The target is a BrnT family toxin from Hyphomicrobiales.

Target sequence: MGQNATCSWHDEKREIVFRSRGIDFADLEAFFCDSQAIVRLDDRRDYGEQRFNMLAREFGVVLNITFTPRAGRYHLISARIANRKEREIYAEAKR

Starting nanobody (VHH) binder, numbered sequentially along the chain: QVQLVESGGGLVQAGGSLRLSCAASGRSISEYVMAWFRQAPGKEREFVAAVFTEGYPEYADSVKGRFTISRDNAKNTVFLQMNSLKPEDTAVYYCAATDSSGYVNLARGYDYWGQGTQVTVSS

All structures here are predictions, and the changes in binding were computed from them rather than measured.

## Variant 1: N105E

The change N105E, in the binder's CDR3 loop, weakened the modelled interaction. N105 had formed a hydrogen bond to the backbone of target S35, whereas the glutamate variant could not be placed reliably on the target. An asparagine amide can donate a hydrogen bond and a charged glutamate cannot, which may explain the loss. The starting design remained the parent sequence.

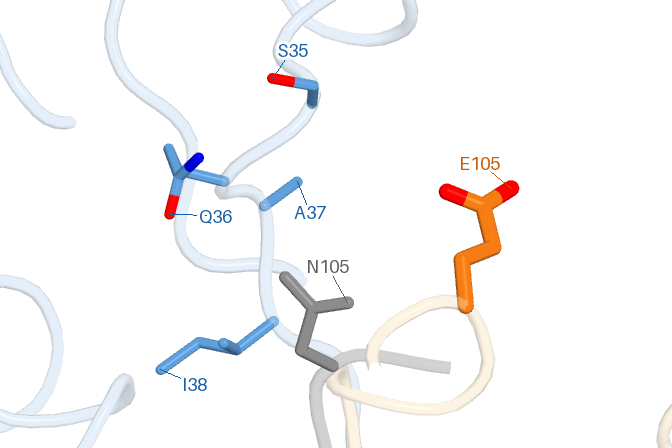
N105E laid onto the parent's pose near target S35, Q36, A37 and I38, with the old side chain gray, the new one orange and target residues blue. The close-ups each come from a single predicted structure, whose polar contacts are dashed; the text counts only contacts that most of the models share.

## Variant 2: A107L

With A107L in CDR3, the variant scored above the parent sequence. Alanine had made no consistent contact, but the longer leucine reached target S35 and packed against it. Binder R108 also gained packing and hydrogen bonds with S35, while binder E54 lost its contact with target Q50. The benefit probably came from a closer fit of this stretch of CDR3 around S35. A107L was carried forward.

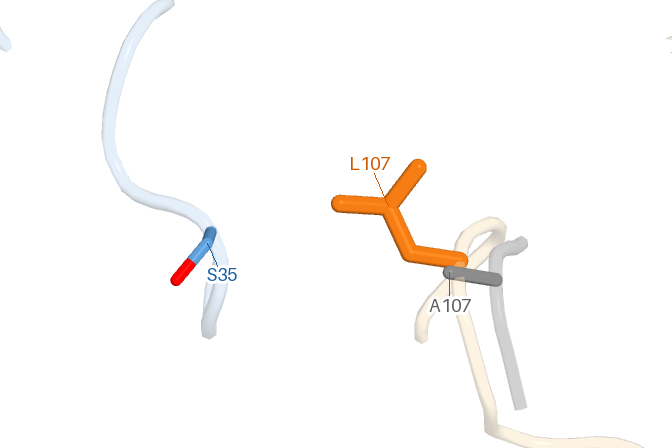
A107L shown with target S35.

## Variant 3: V104F

V104F, also in CDR3, ranked far worse than the parent sequence. The backbone of V104 had been hydrogen-bonded to the backbone of target V39, and with phenylalanine no dependable binding pose emerged. Phenylalanine has the same backbone groups as valine, so any effect on that bond would be indirect. Its ring may have been too bulky to let the loop lie alongside the target strand.

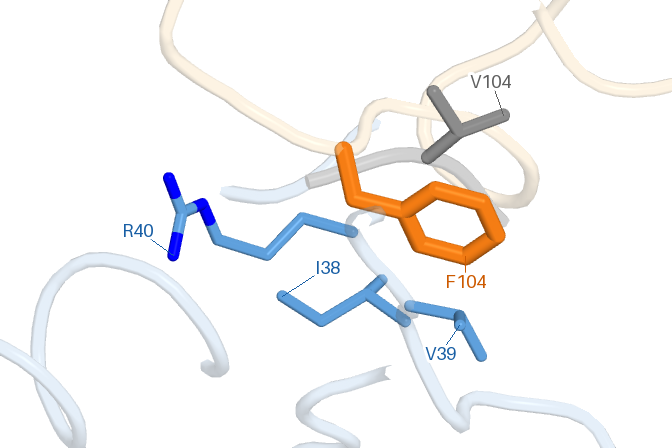
V104F overlaid on the parent's pose beside target I38, V39 and R40.

## Variant 4: L107P

The CDR3 change L107P was computed to be strongly unfavorable. It removed the leucine that rested against target S35 and left the binder's placement uncertain. Alanine had supported a bound pose without that contact, so lost packing seems an incomplete explanation. Proline restricts the backbone and lacks an amide hydrogen, and it may have distorted the loop.

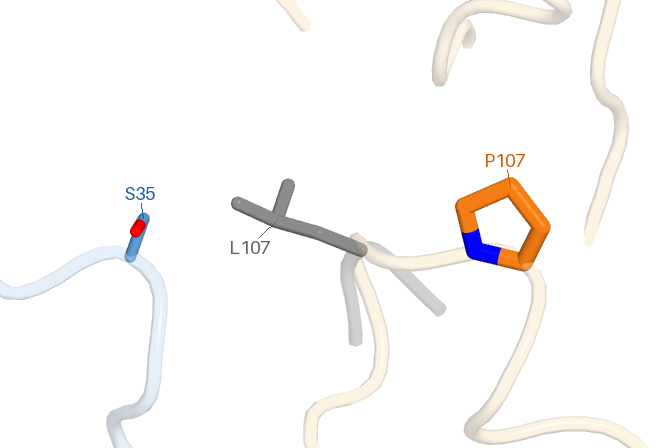
L107P placed on the parent's pose next to target S35.

## Variant 5: Y103V

The modelled interaction became much weaker with Y103V in CDR3. The tyrosine had lain across target I38, V39, R40, N53 and L55, a patch spanning separate strands, and the valine variant had no convincing pose. Valine is hydrophobic, but it is short and branches close to the backbone, so it probably could not cover the same surface.

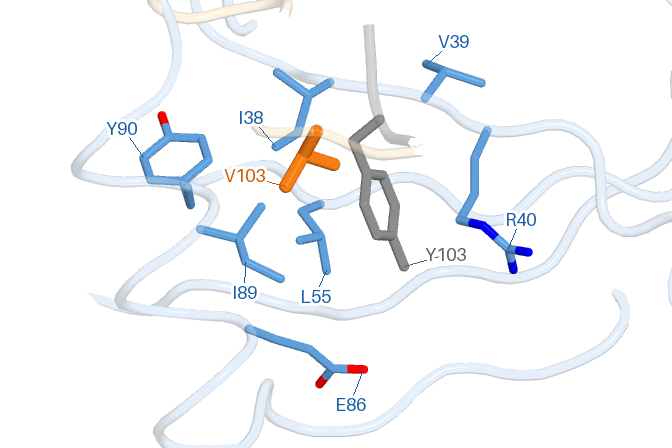
Y103V superimposed on the parent's pose with target I38, V39, R40, L55, E86, I89 and Y90.

## Variant 6: Y103M

Y103M, at the same CDR3 position, scored far below the parent sequence. In place of tyrosine's packing around target I38 and L55, the prediction offered no trustworthy arrangement. Methionine reaches farther than valine, which suggests that length alone was not enough. A thin, flexible chain may be a poor substitute for a broad, rigid ring.

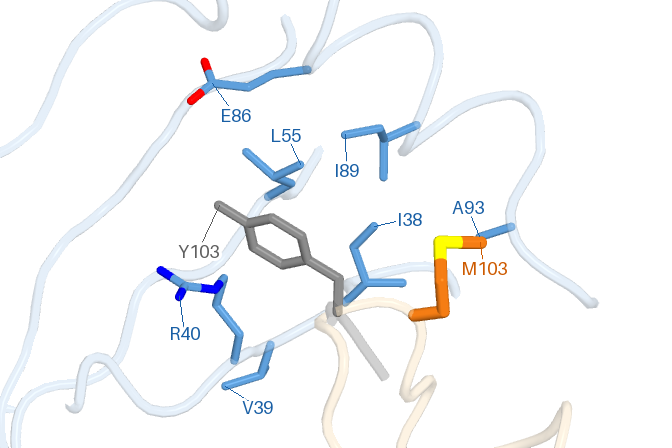
Y103M laid onto the parent's pose among target I38, V39, R40, L55, E86, I89 and A93.

## Variant 7: D111N

Farther along CDR3, D111N was expected to hurt binding greatly. D111 had formed a salt bridge with target K94, and the variant could not be positioned with confidence. Asparagine keeps nearly the size and shape of aspartate while removing its charge, so this comparison points to the negative charge as the useful feature.

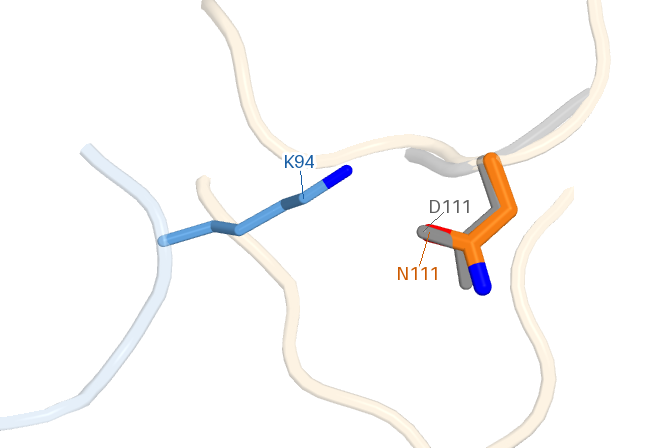
D111N overlaid on the parent's pose with target K94.

## Variant 8: Y103L

The variant carrying Y103L in CDR3 ranked far below the parent sequence. Tyrosine's contacts with the target strands bearing I38 and L55 again gave way to an unresolved pose. Valine, methionine and leucine had now all fared badly, implying that hydrophobicity was insufficient here. Each lacked both the ring and the hydroxyl of tyrosine, so these variants could not distinguish the roles of those groups.

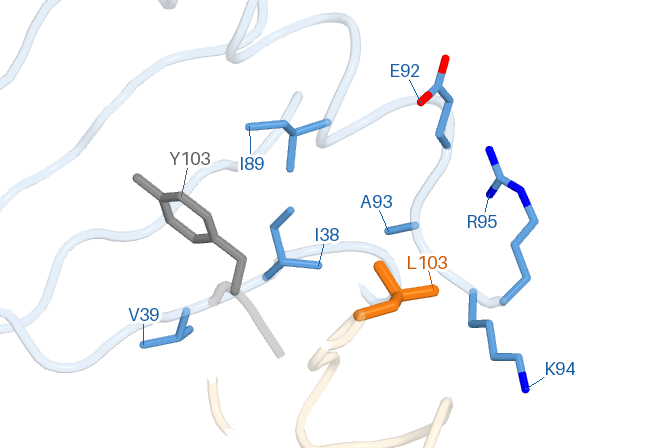
Y103L placed on the parent's pose with target I38, V39, I89, E92, A93, K94 and R95.

## Variant 9: R108H

R108H in CDR3 made the modelled interaction far weaker. Arginine had hydrogen-bonded to the backbone and side chain of target S35 and packed against target S35 and R95. With histidine, no reliable complex was predicted. Either the loss of those contacts or a poor fit of the shorter, stiffer side chain could have been responsible, and this variant alone could not say which.

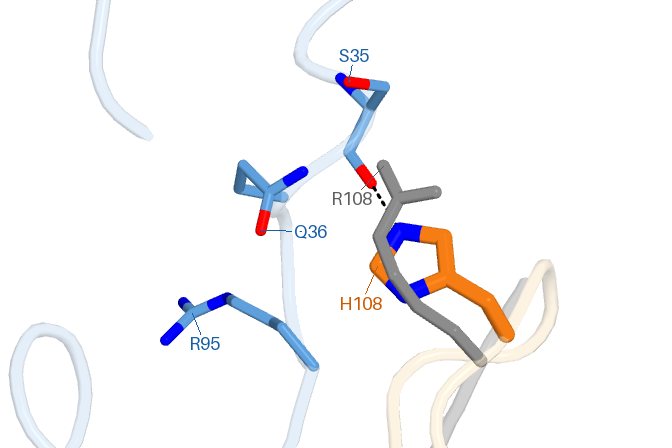
R108H shown with target S35, Q36 and R95.

## Variant 10: R108S

At the same position, R108S was computed to be favorable. Serine gave up arginine's contacts with target S35 but still touched target R95. Elsewhere, new packing appeared between binder F52 and target V39, binder E54 and target Q50, and binder Y103 and target I89.

Arginine's hydrogen bonds were evidently dispensable, making poor fit the likelier problem with histidine. A small residue here may have allowed the rest of the binder to settle closer. R108S joined A107L in the parent sequence.

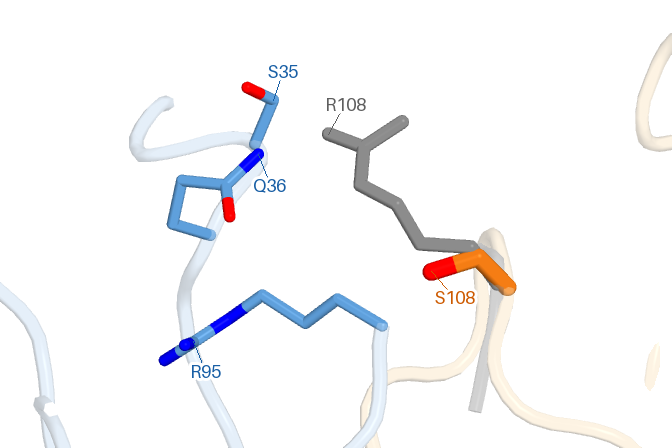
R108S shown with target S35, Q36 and R95.

## Variant 11: F52D

In the binder's CDR2 loop, F52D scored far below the parent sequence. Binder F52 had packed against target V39 and against the target's own F52, which happens to share its number. The aspartate variant had no well-defined pose. Burying a carboxylate against nonpolar side chains strips away its water without supplying a polar partner, a likely source of the penalty.

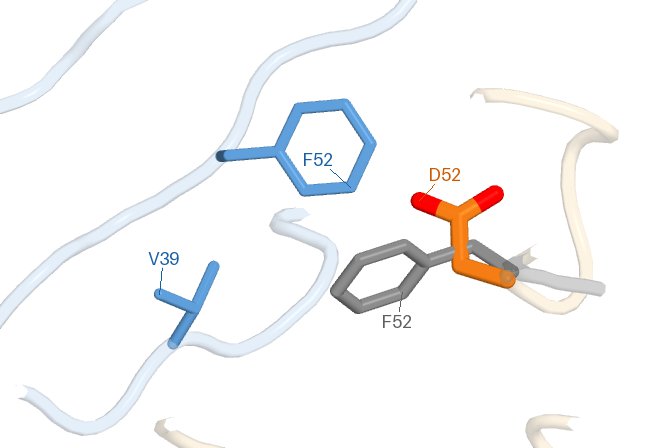
Binder F52D superimposed on the parent's pose near target V39 and F52.

## Variant 12: Y103W

The modelled interaction grew stronger with Y103W in CDR3. Tryptophan retained tyrosine's contacts with target I38, V39, R40, N53, L55 and I89 and extended them to target M54. Together with the valine, methionine and leucine results, this suggests that the patch favors a large, flat aromatic surface and does not require the tyrosine hydroxyl. Y103W became part of the parent sequence.

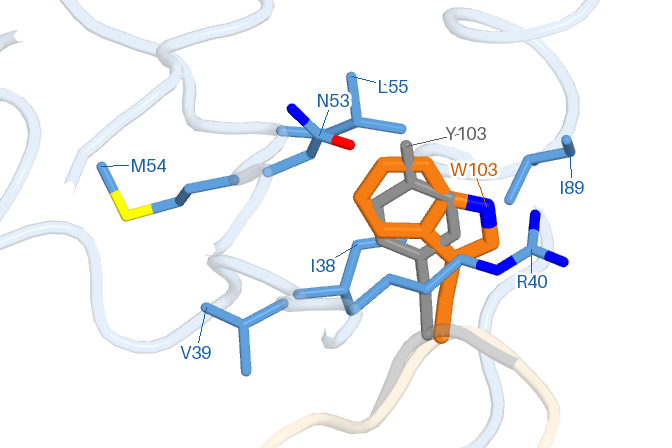
Y103W among target I38, V39, R40, N53, M54, L55 and I89.

## Variant 13: G55S

G55S, in CDR2, ranked far better than the parent sequence. Glycine had made no lasting contact, whereas serine formed a hydrogen bond with target Q50. Its neighbors changed partners too: binder T53 gained a hydrogen bond and packing with Q50, binder E54 lost its contact there, and binder F52 reached target L41.

A glutamine amide can both donate and accept hydrogen bonds, so it pairs well with small hydroxyl-bearing residues. Replacing a flexible glycine may also have steadied the loop. G55S was kept.

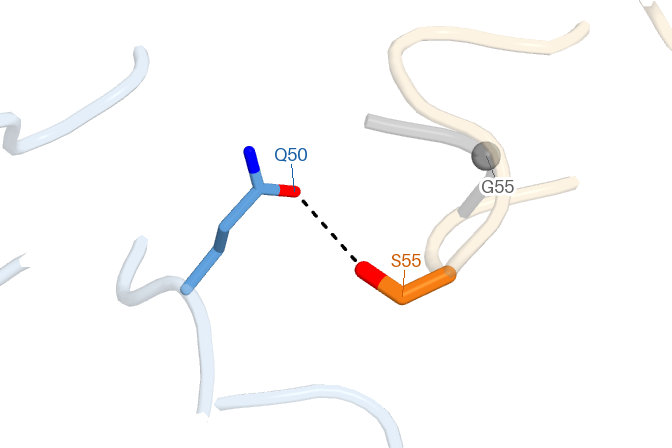
G55S beside target Q50, with the previous binder laid onto the new pose.

## Variant 14: Y56D

The neighboring CDR2 change Y56D was computed to be highly unfavorable. Tyrosine had packed against target F52, F67, P69 and Y74, and aspartate retained only the contact with P69. A new hydrogen bond from the backbone of binder S55 to target Q50 did not compensate. A short, charged side chain was probably a poor match for this largely aromatic surface.

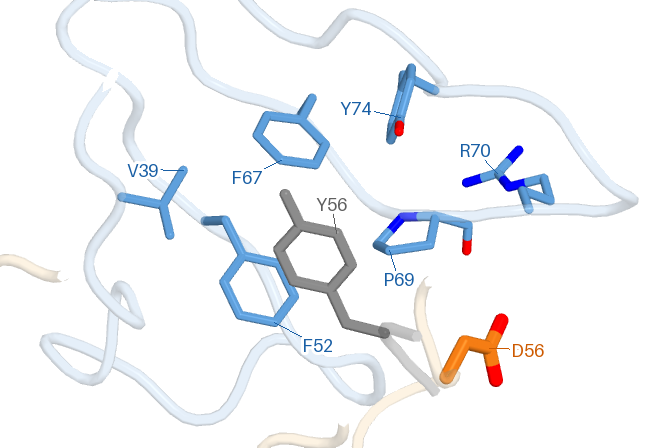
Y56D shown with target V39, F52, F67, P69, R70 and Y74.

## Variant 15: Y56S

With Y56S at that position, the modelled interaction weakened sharply. The ring that had met target F52, F67, P69 and Y74 was gone, and the binder's position became uncertain. Because serine is neutral, unwanted charge cannot account for both this result and that of Y56D. Loss of the large packing surface is the simpler shared explanation.

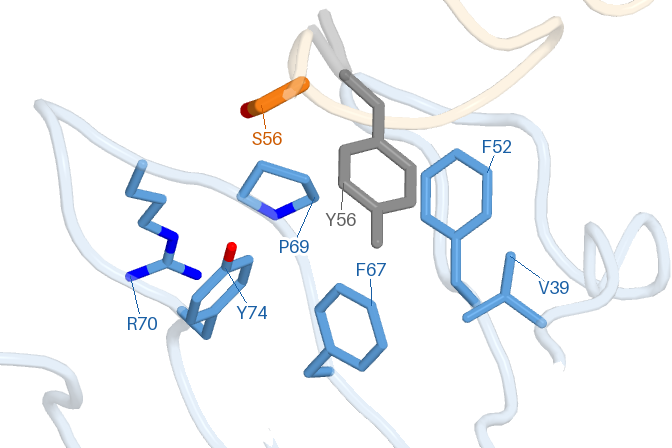
Y56S overlaid on the parent's pose with target V39, F52, F67, P69, R70 and Y74.

## Variant 16: F52L

F52L in the binder's CDR2 scored about level with the parent sequence. Phenylalanine had contacted target V39, R40, L41 and F52. Leucine touched only target F52, although binder Y56 picked up a contact with target V39. Set against F52D, this suggests that nonpolar character mattered more here than an aromatic ring. With no clear gain, the parent sequence kept phenylalanine.

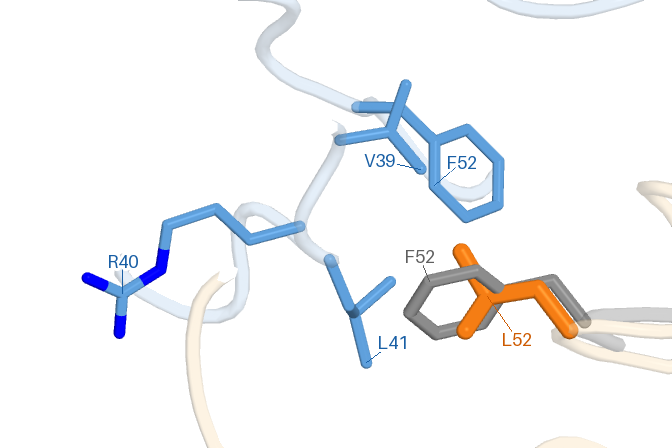
Binder F52L near target V39, R40, L41 and F52.

## Variant 17: S101T

The CDR3 change S101T left the modelled interaction essentially unchanged. Serine had only grazed target R40, and threonine made no persistent contact. The position appeared to lie at the margin of the interface, where an extra methyl group had little to gain or disturb. The change was not carried forward.

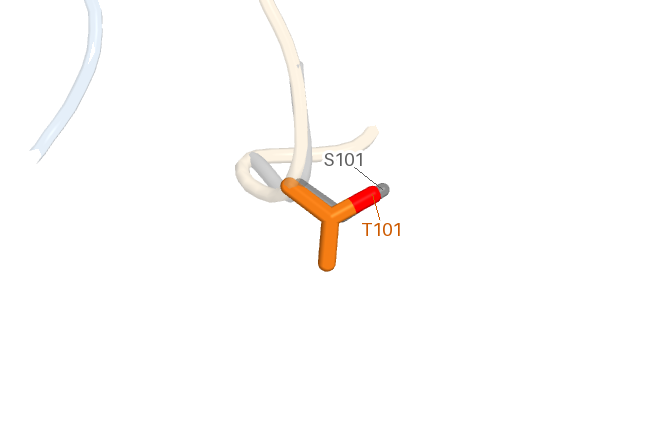
S101T, with no target residue near enough to be drawn.

## Variant 18: E58L

E58L, in CDR2, ranked worse than the parent sequence. Glutamate's hydrogen bond to target Y74 was replaced by leucine packing against target F52, F67 and P69. Binder Y56 gained contacts with target L41 and Q50, but binder F52 lost L41, and binder T53 lost its hydrogen bond and packing with Q50. The added nonpolar contact apparently did not repay the lost hydrogen bonds and the rearrangement of CDR2.

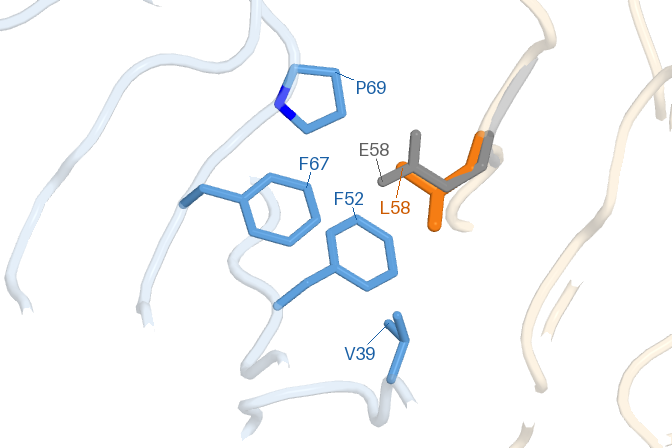
E58L with target V39, F52, F67 and P69, the previous binder laid onto the new pose.

## Variant 19: N105Y

N105Y in CDR3 was expected to hurt binding severely. In the parent sequence, N105 hydrogen-bonded to the backbone of target S35 and A37 and packed against target R95. The tyrosine variant yielded no credible pose. Both tyrosine and the glutamate tried earlier are longer than asparagine and lack its side-chain amide, consistent with a site suited to a compact hydrogen-bonding group.

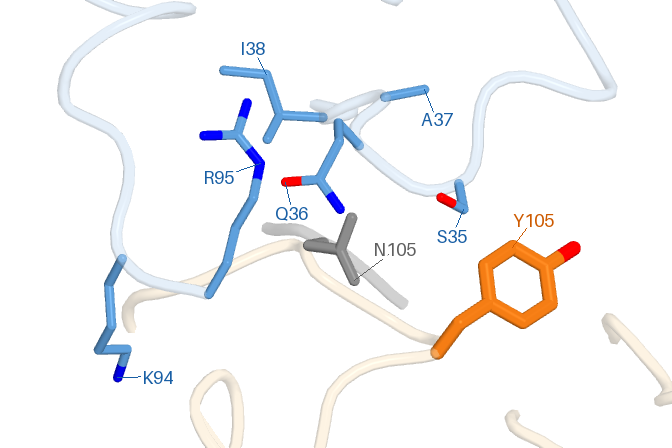
N105Y placed on the parent's pose with target S35, Q36, A37, I38, K94 and R95.

## The final design

The best design combined G55S/Y103W/A107L/R108S. It ranked far better than the starting nanobody, and its interface was predicted with confidence.

Final sequence: QVQLVESGGGLVQAGGSLRLSCAASGRSISEYVMAWFRQAPGKEREFVAAVFTESYPEYADSVKGRFTISRDNAKNTVFLQMNSLKPEDTAVYYCAATDSSGWVNLLSGYDYWGQGTQVTVSS

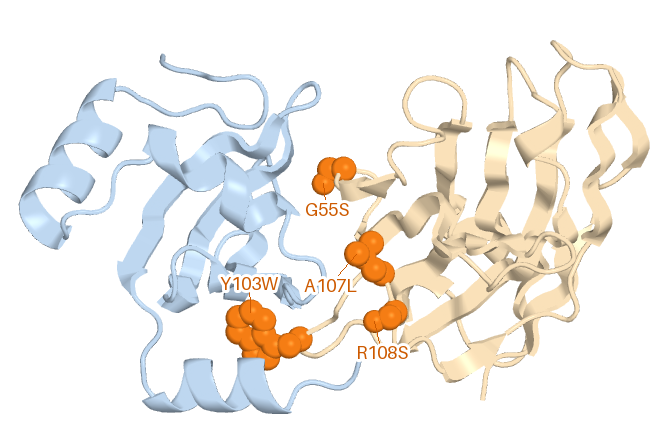
The whole final complex, with the target pale blue, the binder pale orange and the side chains of G55S/Y103W/A107L/R108S as orange spheres.

## What the predictions favor

Against the target's strands, the predictions favor broad aromatic side chains at binder positions 103 and 56. Tryptophan was the best residue tried at 103, covering the target patch around I38, L55 and I89, while tyrosine at 56 met target F52, F67, P69 and Y74. Binder position 52 appears to need a nonpolar side chain, with phenylalanine and leucine about equal.

Around that packing, they favor well-placed polar groups. In CDR2, T53 and S55 hydrogen-bonded to target Q50, and E58 to target Y74. In CDR3, N105 engaged the backbone of target S35 and A37, and the negative charge of D111 paired with target K94, which also hydrogen-bonded to binder T98 and the backbone of binder G109. The rest of CDR3 did best with valine at 104, paired backbone to backbone with target V39, leucine at 107 against target S35, and a small serine at 108.

The predictions argue against aliphatic residues at binder position 103, small polar ones at 56, aspartate at 52 and loss of the charge at 111. They also disfavor phenylalanine at 104, glutamate or tyrosine at 105, proline at 107, histidine at 108, and trading the hydrogen bond at 58 for leucine packing.